Editing a minibinder against TsaE

The target is the bacterial tRNA threonylcarbamoyladenosine biosynthesis protein TsaE: MRKTTSTEATKKLGQTLAPYLHEGDVVVLSGDLGAGKTQFVQGVAAGLGITDDVVSPTFNIVIEYSSGSVPLYHFDLYRLEDASELEDVGYYDLVEGDGVAFLEWGEKFPEELPYGYLDVSITVSDDGSRVVRVHSVGDRARQLLCVWSNDSRSHLVKTSSKLN

The starting design is a 67-residue minibinder: QSLEGLSPGERAALRARRAEARAYKRILKYQRKYRSGEISEAEFLRVMGEEVKKNPAVAEFVREVLQ

Modelled complex:
Amino acid sequence: MRKTTSTEATKKLGQTLAPYLHEGDVVVLSGDLGAGKTQFVQGVAAGLGITDDVVSPTFNIVIEYSSGSVPLYHFDLYRLEDASELEDVGYYDLVEGDGVAFLEWGEKFPEELPYGYLDVSITVSDDGSRVVRVHSVGDRARQLLCVWSNDSRSHLVKTSSKLN
Amino acid sequence: QSLEGLSPGERAALRARRAEARAYKRILKYQRKYRSGEISEAEFLRVMGEEVKKNPAVAEFVREVLQ
């Protein structure tokens, strides 16, 4: 868990994840509308050396970035109404493909998530700050979270000490 | 193969065939990951169980892979 108090802090947090990402990694971005999900992806993209402007893909559904060290597929599933639409936008090909996939609103279709991913939840606190919570699903994502949380630049604090 | 011009029943059948093809690809991918040591036996078995649950048609293939 980490708290961020600015758009730049949320972006820098995403940047700290970038060195550890591998082909095939998936990150589900959940939480409040306008909480900073796209800013997090902007930070990751910067850390991957992507030179394009990273924008919200709400209307495009997916935007592909290939200028960095690994392809980045940025999805926003907010406007999809049915899981059958996922095939139409290339979801399975890209998510199961050769890059890293970032799924804003990926929790909308939980049965369609891959067997391994990081879940990054960004919620807005009463004081306008953001609380970032991260958990892993699957062996690769657990290892990814382990190395990321051990990076002092992430400022991630383990919350499992309370056994819940 | 395009979904354009297909009836609702034909579209459903095509999507089901494509979903099954993806299931076979994932089974082989996770078998490689297990054989290479990238994932644990526990994770491999969990993923195989989920594949069979989602697509019972792959059950025989999964049994062959697990031998």

The site on TsaE includes an acidic helical surface (Ser84, Glu87, Asp88, Tyr92, Glu96), a stretch from Glu111 to the loop residue Tyr115, and a patch around Gly138 and Asp139. The binder's first helix mainly faces the acidic surface, while its second helix and the preceding loop face the rest. Below, residues numbered up to 67 are the binder's, and higher numbers are the target's.

However plausible they seem, all structures and binding effects here are computed, not measured. Each mutant is made from and compared with the working design, the best one so far.

1. In the second helix, Glu43 rests against target Gly138 and Asp139 and hydrogen-bonds to the Asp139 backbone, while Arg46 bonds to the Tyr115 backbone. What follows from changing glutamate 43 to isoleucine and arginine 46 to lysine?

Prediction: The mutant is predicted to bind far worse, and the starting design stays. No reliable bound arrangement emerges. Isoleucine's side chain cannot hydrogen-bond and lysine has less reach than arginine, so either edit may remove an anchor.

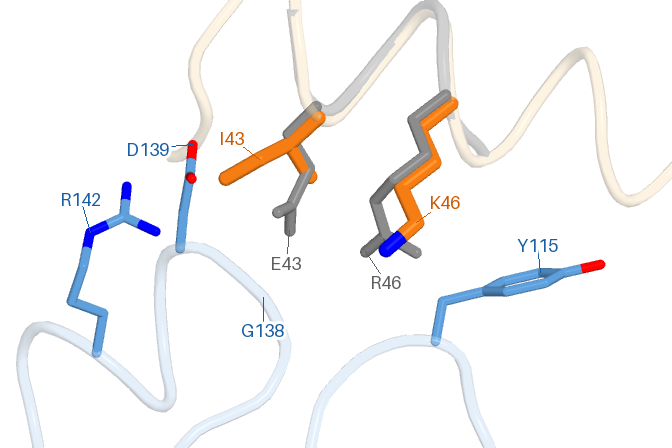
Glutamate 43 to isoleucine and arginine 46 to lysine, overlaid on the earlier pose near Tyr115 and Asp139, with old side chains gray, new ones orange and target residues blue. Dashes in these pictures mark polar contacts in a single prediction; only those that persist from model to model count as bonds in the text.

2. Also in the second helix, Val52 has no lasting target contact, and Lys54 hydrogen-bonds to the backbone of target Glu111. What is the effect of valine 52 to threonine with lysine 54 to arginine?

Prediction: The predicted effect is positive, and both edits enter the working design. Arg54 bonds to the backbones of Glu111 and Leu113 and lies against Glu111 and Tyr115, while Glu51 gains a backbone hydrogen bond with Tyr115. Thr52 makes no steady contact, so arginine's broad, hydrogen-donating tip is the likelier cause.

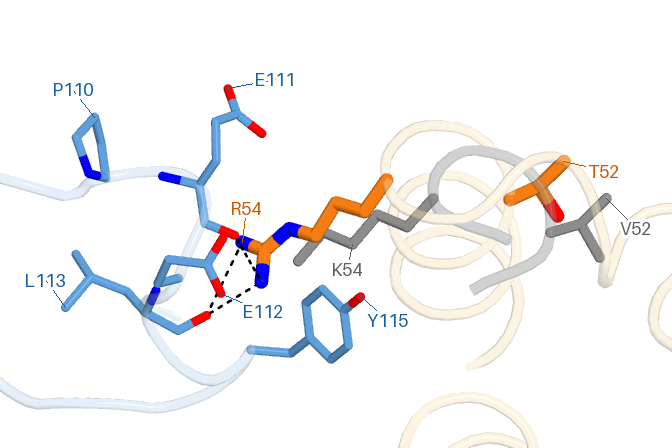
Lysine 54 to arginine and valine 52 to threonine, with target Glu111, Leu113 and Tyr115.

3. Val47 and Glu51 touch target Tyr115, the latter with hydrogen bonds; Arg54 holds Glu111 and Leu113; and third-helix Ala57 has no steady contact. How do valine 47 to leucine, glutamate 51 to leucine, arginine 54 to lysine and alanine 57 to serine fare?

Prediction: The set is predicted to diminish binding sharply and is dropped. The binder cannot be placed with confidence. Losing arginine's backbone bonds may contribute, as may crowding around Tyr115.

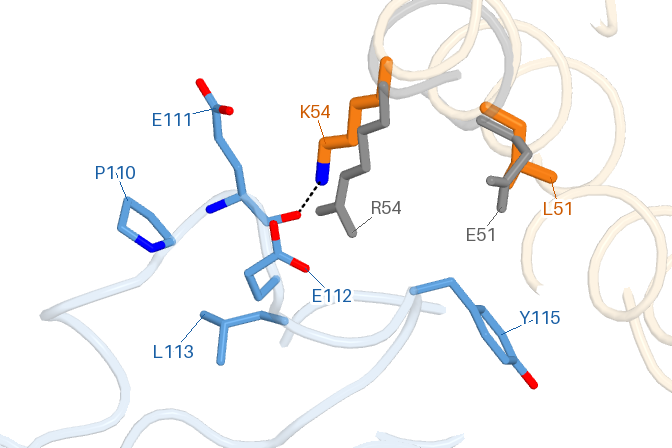
Arginine 54 to lysine and glutamate 51 to leucine, with target Glu111, Leu113 and Tyr115.

4. First-helix Arg18 forms a salt bridge with target Glu87, and loop residue Ser40 hydrogen-bonds to Asp139. What about arginine 18 to isoleucine with serine 40 to aspartate?

Prediction: The predicted effect is strongly negative, and neither edit is kept. There is no dependable model of the complex, but one edit removes a favorable charge pair and the other probably brings repulsion from Asp139.

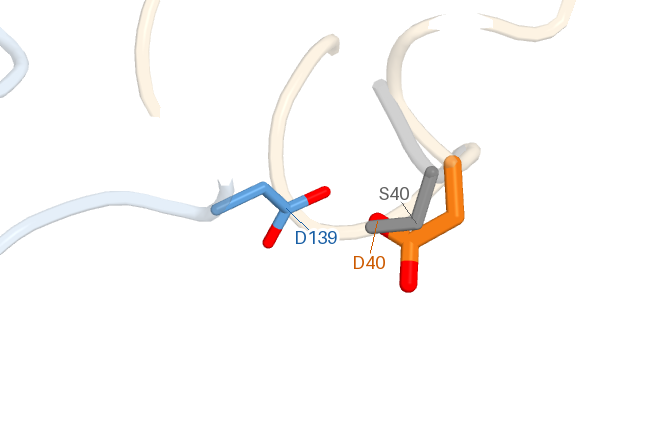
Serine 40 to aspartate, overlaid on the earlier pose beside target Asp139.

5. Loop residue Ile39 only grazes target Asp139, and second-helix Glu50 lies against Tyr115. What comes of isoleucine 39 to asparagine and glutamate 50 to leucine?

Prediction: The pair is predicted to boost binding and is carried forward. Asn39 remains marginal, Leu50 lies against Tyr115, and Arg26 now meets that tyrosine too, although Glu51 loses its backbone bond there. Nonpolar leucine plausibly suits the aromatic ring better than a charged glutamate does.

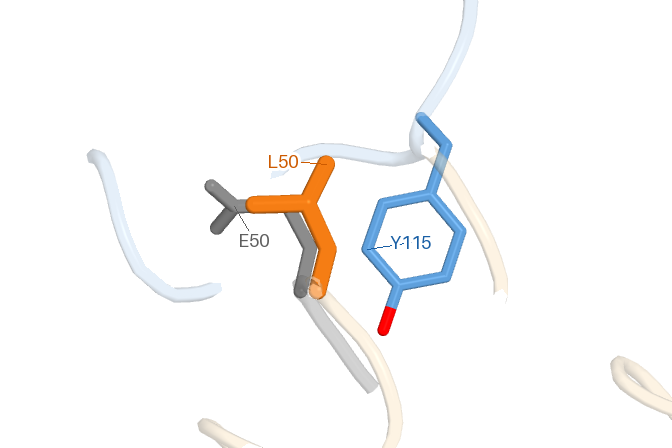
Glutamate 50 to leucine beside target Tyr115.

6. Asn39 brushes target Asp139, while Glu51 touches Tyr115 and hydrogen-bonds to it. How does the design respond to asparagine 39 to aspartate and glutamate 51 to isoleucine?

Prediction: It is predicted to bind worse, so the working design stands. Asp39 puts a negative charge near Asp139, and Ile51 keeps the Tyr115 contact without the hydrogen bond. Either could be costly, and this mutant cannot separate them.

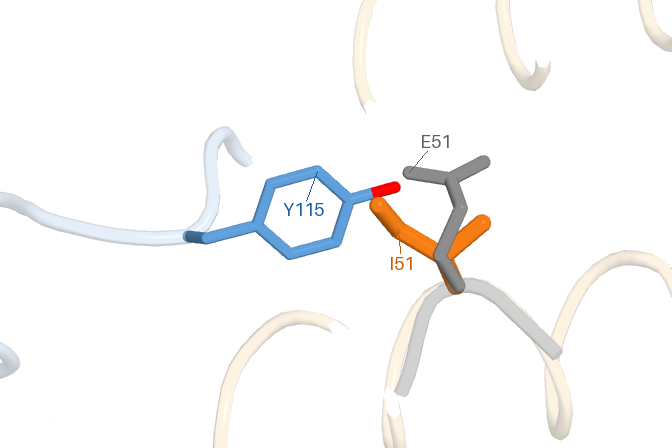
Glutamate 51 to isoleucine beside target Tyr115.

7. Ser40 bonds to target Asp139, and Arg46, Val47 and Glu51 all engage Tyr115. What happens with serine 40 to arginine, arginine 46 to threonine, valine 47 to tyrosine and glutamate 51 to tyrosine?

Prediction: A large negative effect is predicted, and the edits are discarded. The binder's position becomes uncertain. Two new rings may overcrowd Tyr115, and the hydrogen bonds from positions 40 and 46 may be lost.

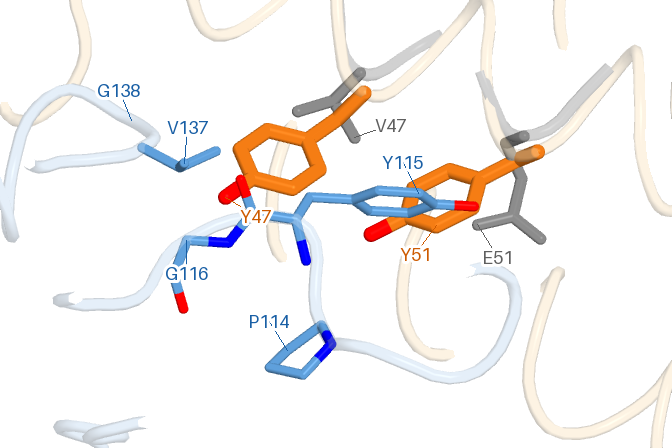
Valine 47 to tyrosine and glutamate 51 to tyrosine, overlaid on the earlier pose near target Tyr115, Gly116 and Val137.

8. Arg18 pairs with target Glu87, Glu43 bonds to the Asp139 backbone, Val47 touches Tyr115, and Arg54 bonds to Glu111 and Leu113. Where do arginine 18 to isoleucine, glutamate 43 to methionine, valine 47 to methionine and arginine 54 to alanine lead?

Prediction: This mutant is predicted to bind much worse and is set aside. No trustworthy complex results, perhaps because polar anchors disappear from all three parts of the site at once.

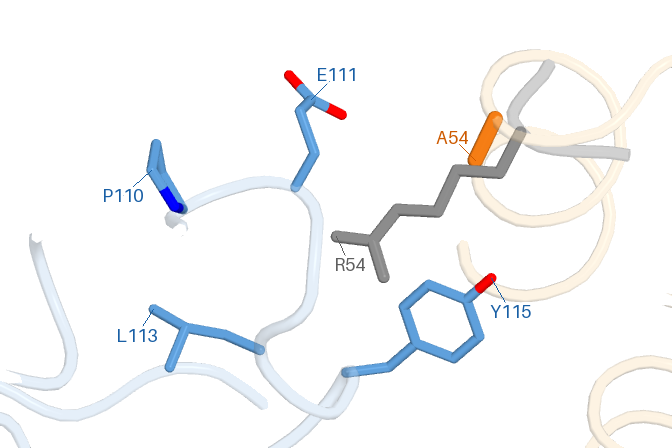
Arginine 54 to alanine, overlaid on the earlier pose near target Glu111, Leu113 and Tyr115.

9. First-helix Arg15 makes a salt bridge with target Asp88, and Ser40 hydrogen-bonds to Asp139. What do arginine 15 to histidine and serine 40 to asparagine do?

Prediction: They are predicted to diminish binding greatly and are not kept. His15 touches and hydrogen-bonds to Glu87, which also gains contacts from Arg18 and Arg22. However, Asn40 scarcely reaches Asp139, and Arg26 leaves Tyr115. Losing the serine's bonds and the Asp88 bridge probably outweighs the gains.

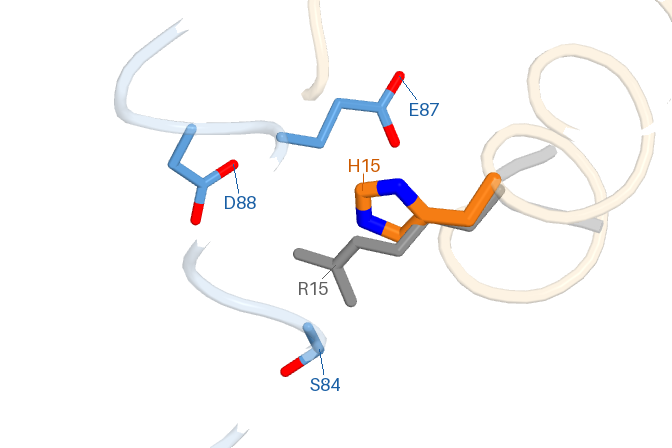
Arginine 15 to histidine, with target Ser84, Glu87 and Asp88.

10. First-helix Arg26 forms a salt bridge with target Glu96 and touches Tyr115, whose backbone bonds to Arg46. What is the result of arginine 26 to valine and arginine 46 to lysine?

Prediction: The predicted effect is negative, leaving the working design unchanged. Val26 retains only the Tyr115 contact, and Lys46 has no steady partner. New salt bridges, Arg22 with Glu87 and Lys29 with Glu96, apparently do not compensate. Lysine seems a poor stand-in at position 46 despite its matching charge.

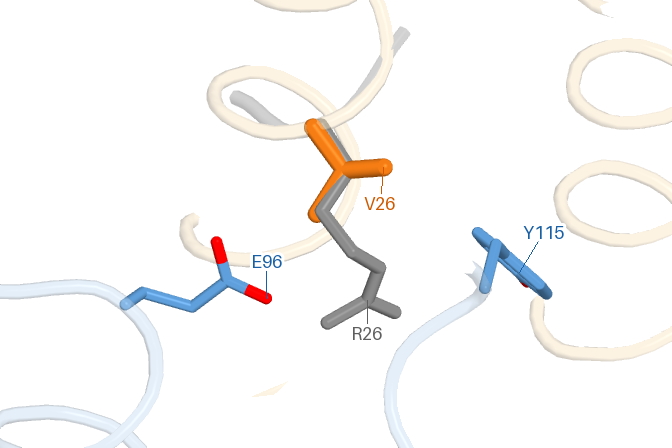
Arginine 26 to valine, with target Glu96 and Tyr115.

11. Loop residue Glu38 skims target Gln143, and Glu43 bonds to the Asp139 backbone while sitting near that residue's like charge. What should be expected of glutamate 38 to alanine and glutamate 43 to arginine?

Prediction: The mutant is predicted to bind far worse and is dropped, with no convincing placement on the target. Although arginine could in principle pair with Asp139, the acid at 43 probably matters as an acceptor for a backbone hydrogen bond, a role arginine's side chain cannot fill.

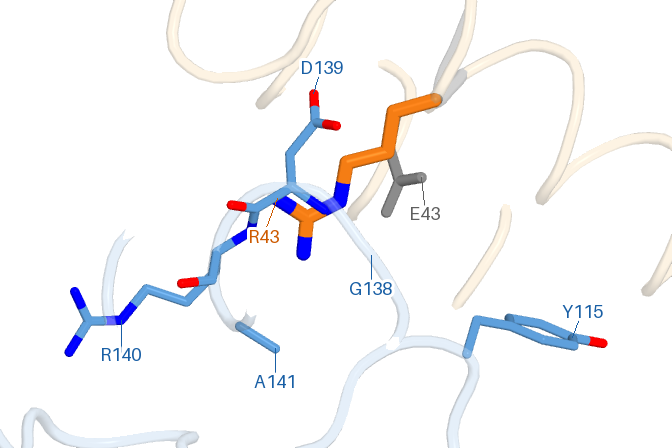
Glutamate 43 to arginine, overlaid on the earlier pose near target Gly138, Asp139 and Arg140.

12. Arg15 and Arg26 pair with target Asp88 and Glu96 respectively, Glu43 bonds to the Asp139 backbone, and Glu51 bonds to Tyr115. How do arginine 15 to methionine, arginine 26 to methionine, glutamate 43 to aspartate and glutamate 51 to isoleucine fare?

Prediction: The mutant is predicted to bind better and becomes the working design. Met15 lies against Ser84 and Glu87, Met26 and Ile51 touch Tyr115, and Asp43 preserves the glutamate's contacts. Glu87 also gains contact with Leu3 and a salt bridge with Arg22. Nonpolar packing with the backbone bond intact may explain the gain, though no edit is isolated. Since Ile51 is tolerated here, Asp39 becomes the stronger suspect in mutant 6.

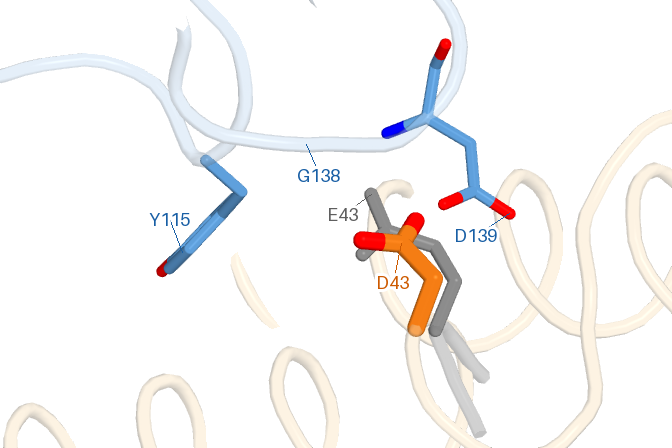
Glutamate 43 to aspartate, with target Tyr115, Gly138 and Asp139.

13. In the first helix, Arg11 bonds to the target's Ser84 backbone and pairs with Asp88, while Arg22 pairs with Glu87 and touches Tyr92. Met26 and Ile51 meet Tyr115. What follows from arginine 11 to glycine, arginine 22 to tyrosine, methionine 26 to glutamate and isoleucine 51 to valine?

Prediction: The predicted effect is strongly negative, and none is retained. Gly11 loses steady contact, Leu3 leaves Glu87, and Glu26 sits near the like-charged Glu96. Glu26 and Val51 still touch Tyr115, Tyr22 meets Tyr92 and hydrogen-bonds to Glu96, and Lys29 pairs with Glu96. Removing two positive charges and adding a negative one likely suits this acidic surface poorly.

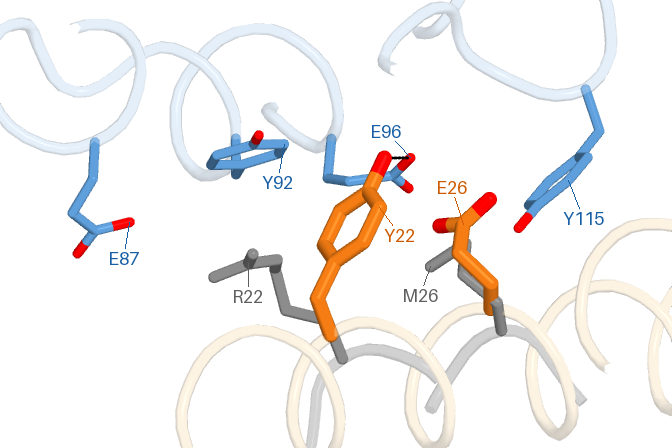
Arginine 22 to tyrosine and methionine 26 to glutamate, with target Glu87, Tyr92, Glu96 and Tyr115.

14. Met15 touches target Ser84 and Glu87, Arg18 pairs with Glu87, and Arg46 and Ile51 engage Tyr115. What about methionine 15 to glutamine, arginine 18 to glutamine, arginine 46 to histidine and isoleucine 51 to phenylalanine?

Prediction: These edits are predicted to diminish binding steeply and are left behind. The bound structure is too uncertain to read. Both arginine interactions are probably lost, and phenylalanine may be too bulky beside Tyr115.

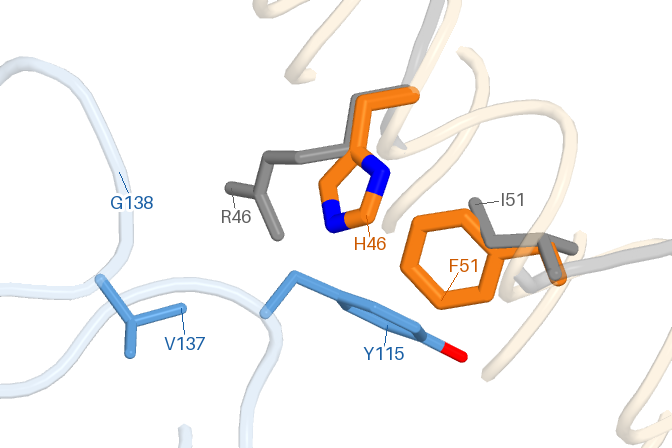
Arginine 46 to histidine and isoleucine 51 to phenylalanine, overlaid on the earlier pose near target Tyr115, Val137 and Gly138.

15. Leu3, in the opening loop, and Arg18 both contact target Glu87, while Asp43 and Arg46 bond to the backbones of Asp139 and Tyr115 respectively. What comes of leucine 3 to valine, arginine 18 to glutamate, aspartate 43 to asparagine and arginine 46 to methionine?

Prediction: The mutant is predicted to bind much worse, so the working design holds. No well-defined complex appears. Glu18 would likely repel Glu87, and methionine cannot replace arginine as a hydrogen-bond donor, so the effect of Asn43 itself remains unclear.

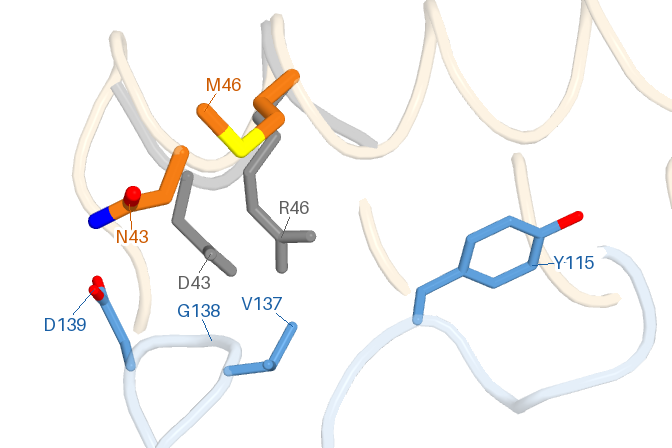
Aspartate 43 to asparagine and arginine 46 to methionine, overlaid on the earlier pose near target Tyr115 and Asp139.

16. Met15 lies against target Ser84 and Glu87, Asn39 grazes Asp139, Asp43 bonds to that residue's backbone, and Arg54 bonds to Glu111 and Leu113. What is the effect of methionine 15 to arginine, asparagine 39 to isoleucine, aspartate 43 to glutamate and arginine 54 to lysine?

Prediction: The predicted effect of these reversions is negative, and they are not adopted. Arg15 makes only glancing contact, Leu3 and Arg22 leave Glu87, and positions 39 and 43 keep their contacts. Lys54 keeps the Glu111 bond and pairs with Glu112 but loses Leu113 and Tyr115, while Met26 gains contact with Glu96. The losses around Glu87 and position 54 are the likeliest causes.

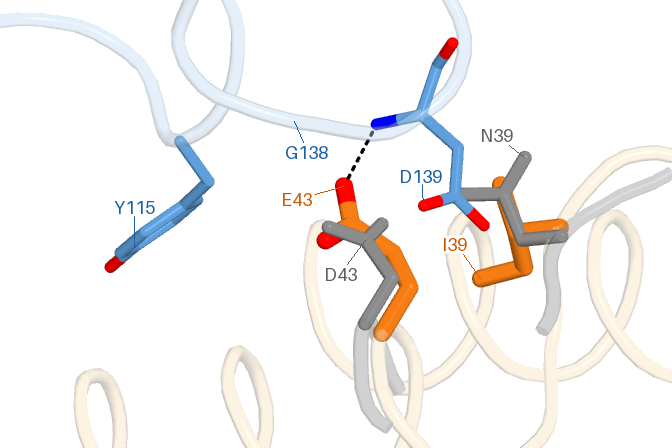
Aspartate 43 to glutamate and asparagine 39 to isoleucine, with target Tyr115, Gly138 and Asp139.

The best design overall is mutant 12, which also carries the edits of mutants 2 and 5. It is predicted to bind far better than the starting design, with a confidently modelled interface.

Its sequence is: QSLEGLSPGERAALMARRAEARAYKMILKYQRKYRSGENSEADFLRVMGLITKRNPAVAEFVREVLQ

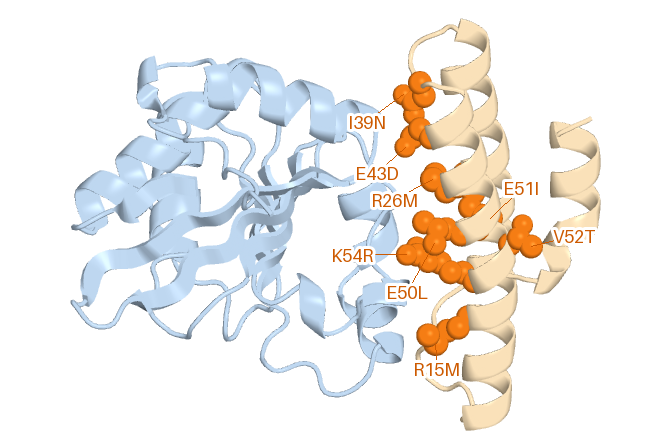
The whole final complex, with the target pale blue, the binder pale orange and side chains that differ from the start as orange spheres.

The predictions favor a binder that surrounds target Tyr115 with medium-sized nonpolar side chains (Met26, Val47, Leu50 and Ile51, alongside Tyr30) and fastens that patch with hydrogen bonds. These come from arginines at 46 and 54, which reach the target's backbone, and from serine at 40 and aspartate or glutamate at 43, which hold Asp139. Opposite target Glu87 and Asp88, they favor arginines at 11, 18 and 22, with Leu3 and Met15 adding packing.

They disfavor lysine at 46 or 54, losing the acid at 43, aromatic rings at 47 or 51, and new acids at 18, 26, 39 or 40, close to the target's own. Every mutant combines edits, so each of these single-position preferences is an inference.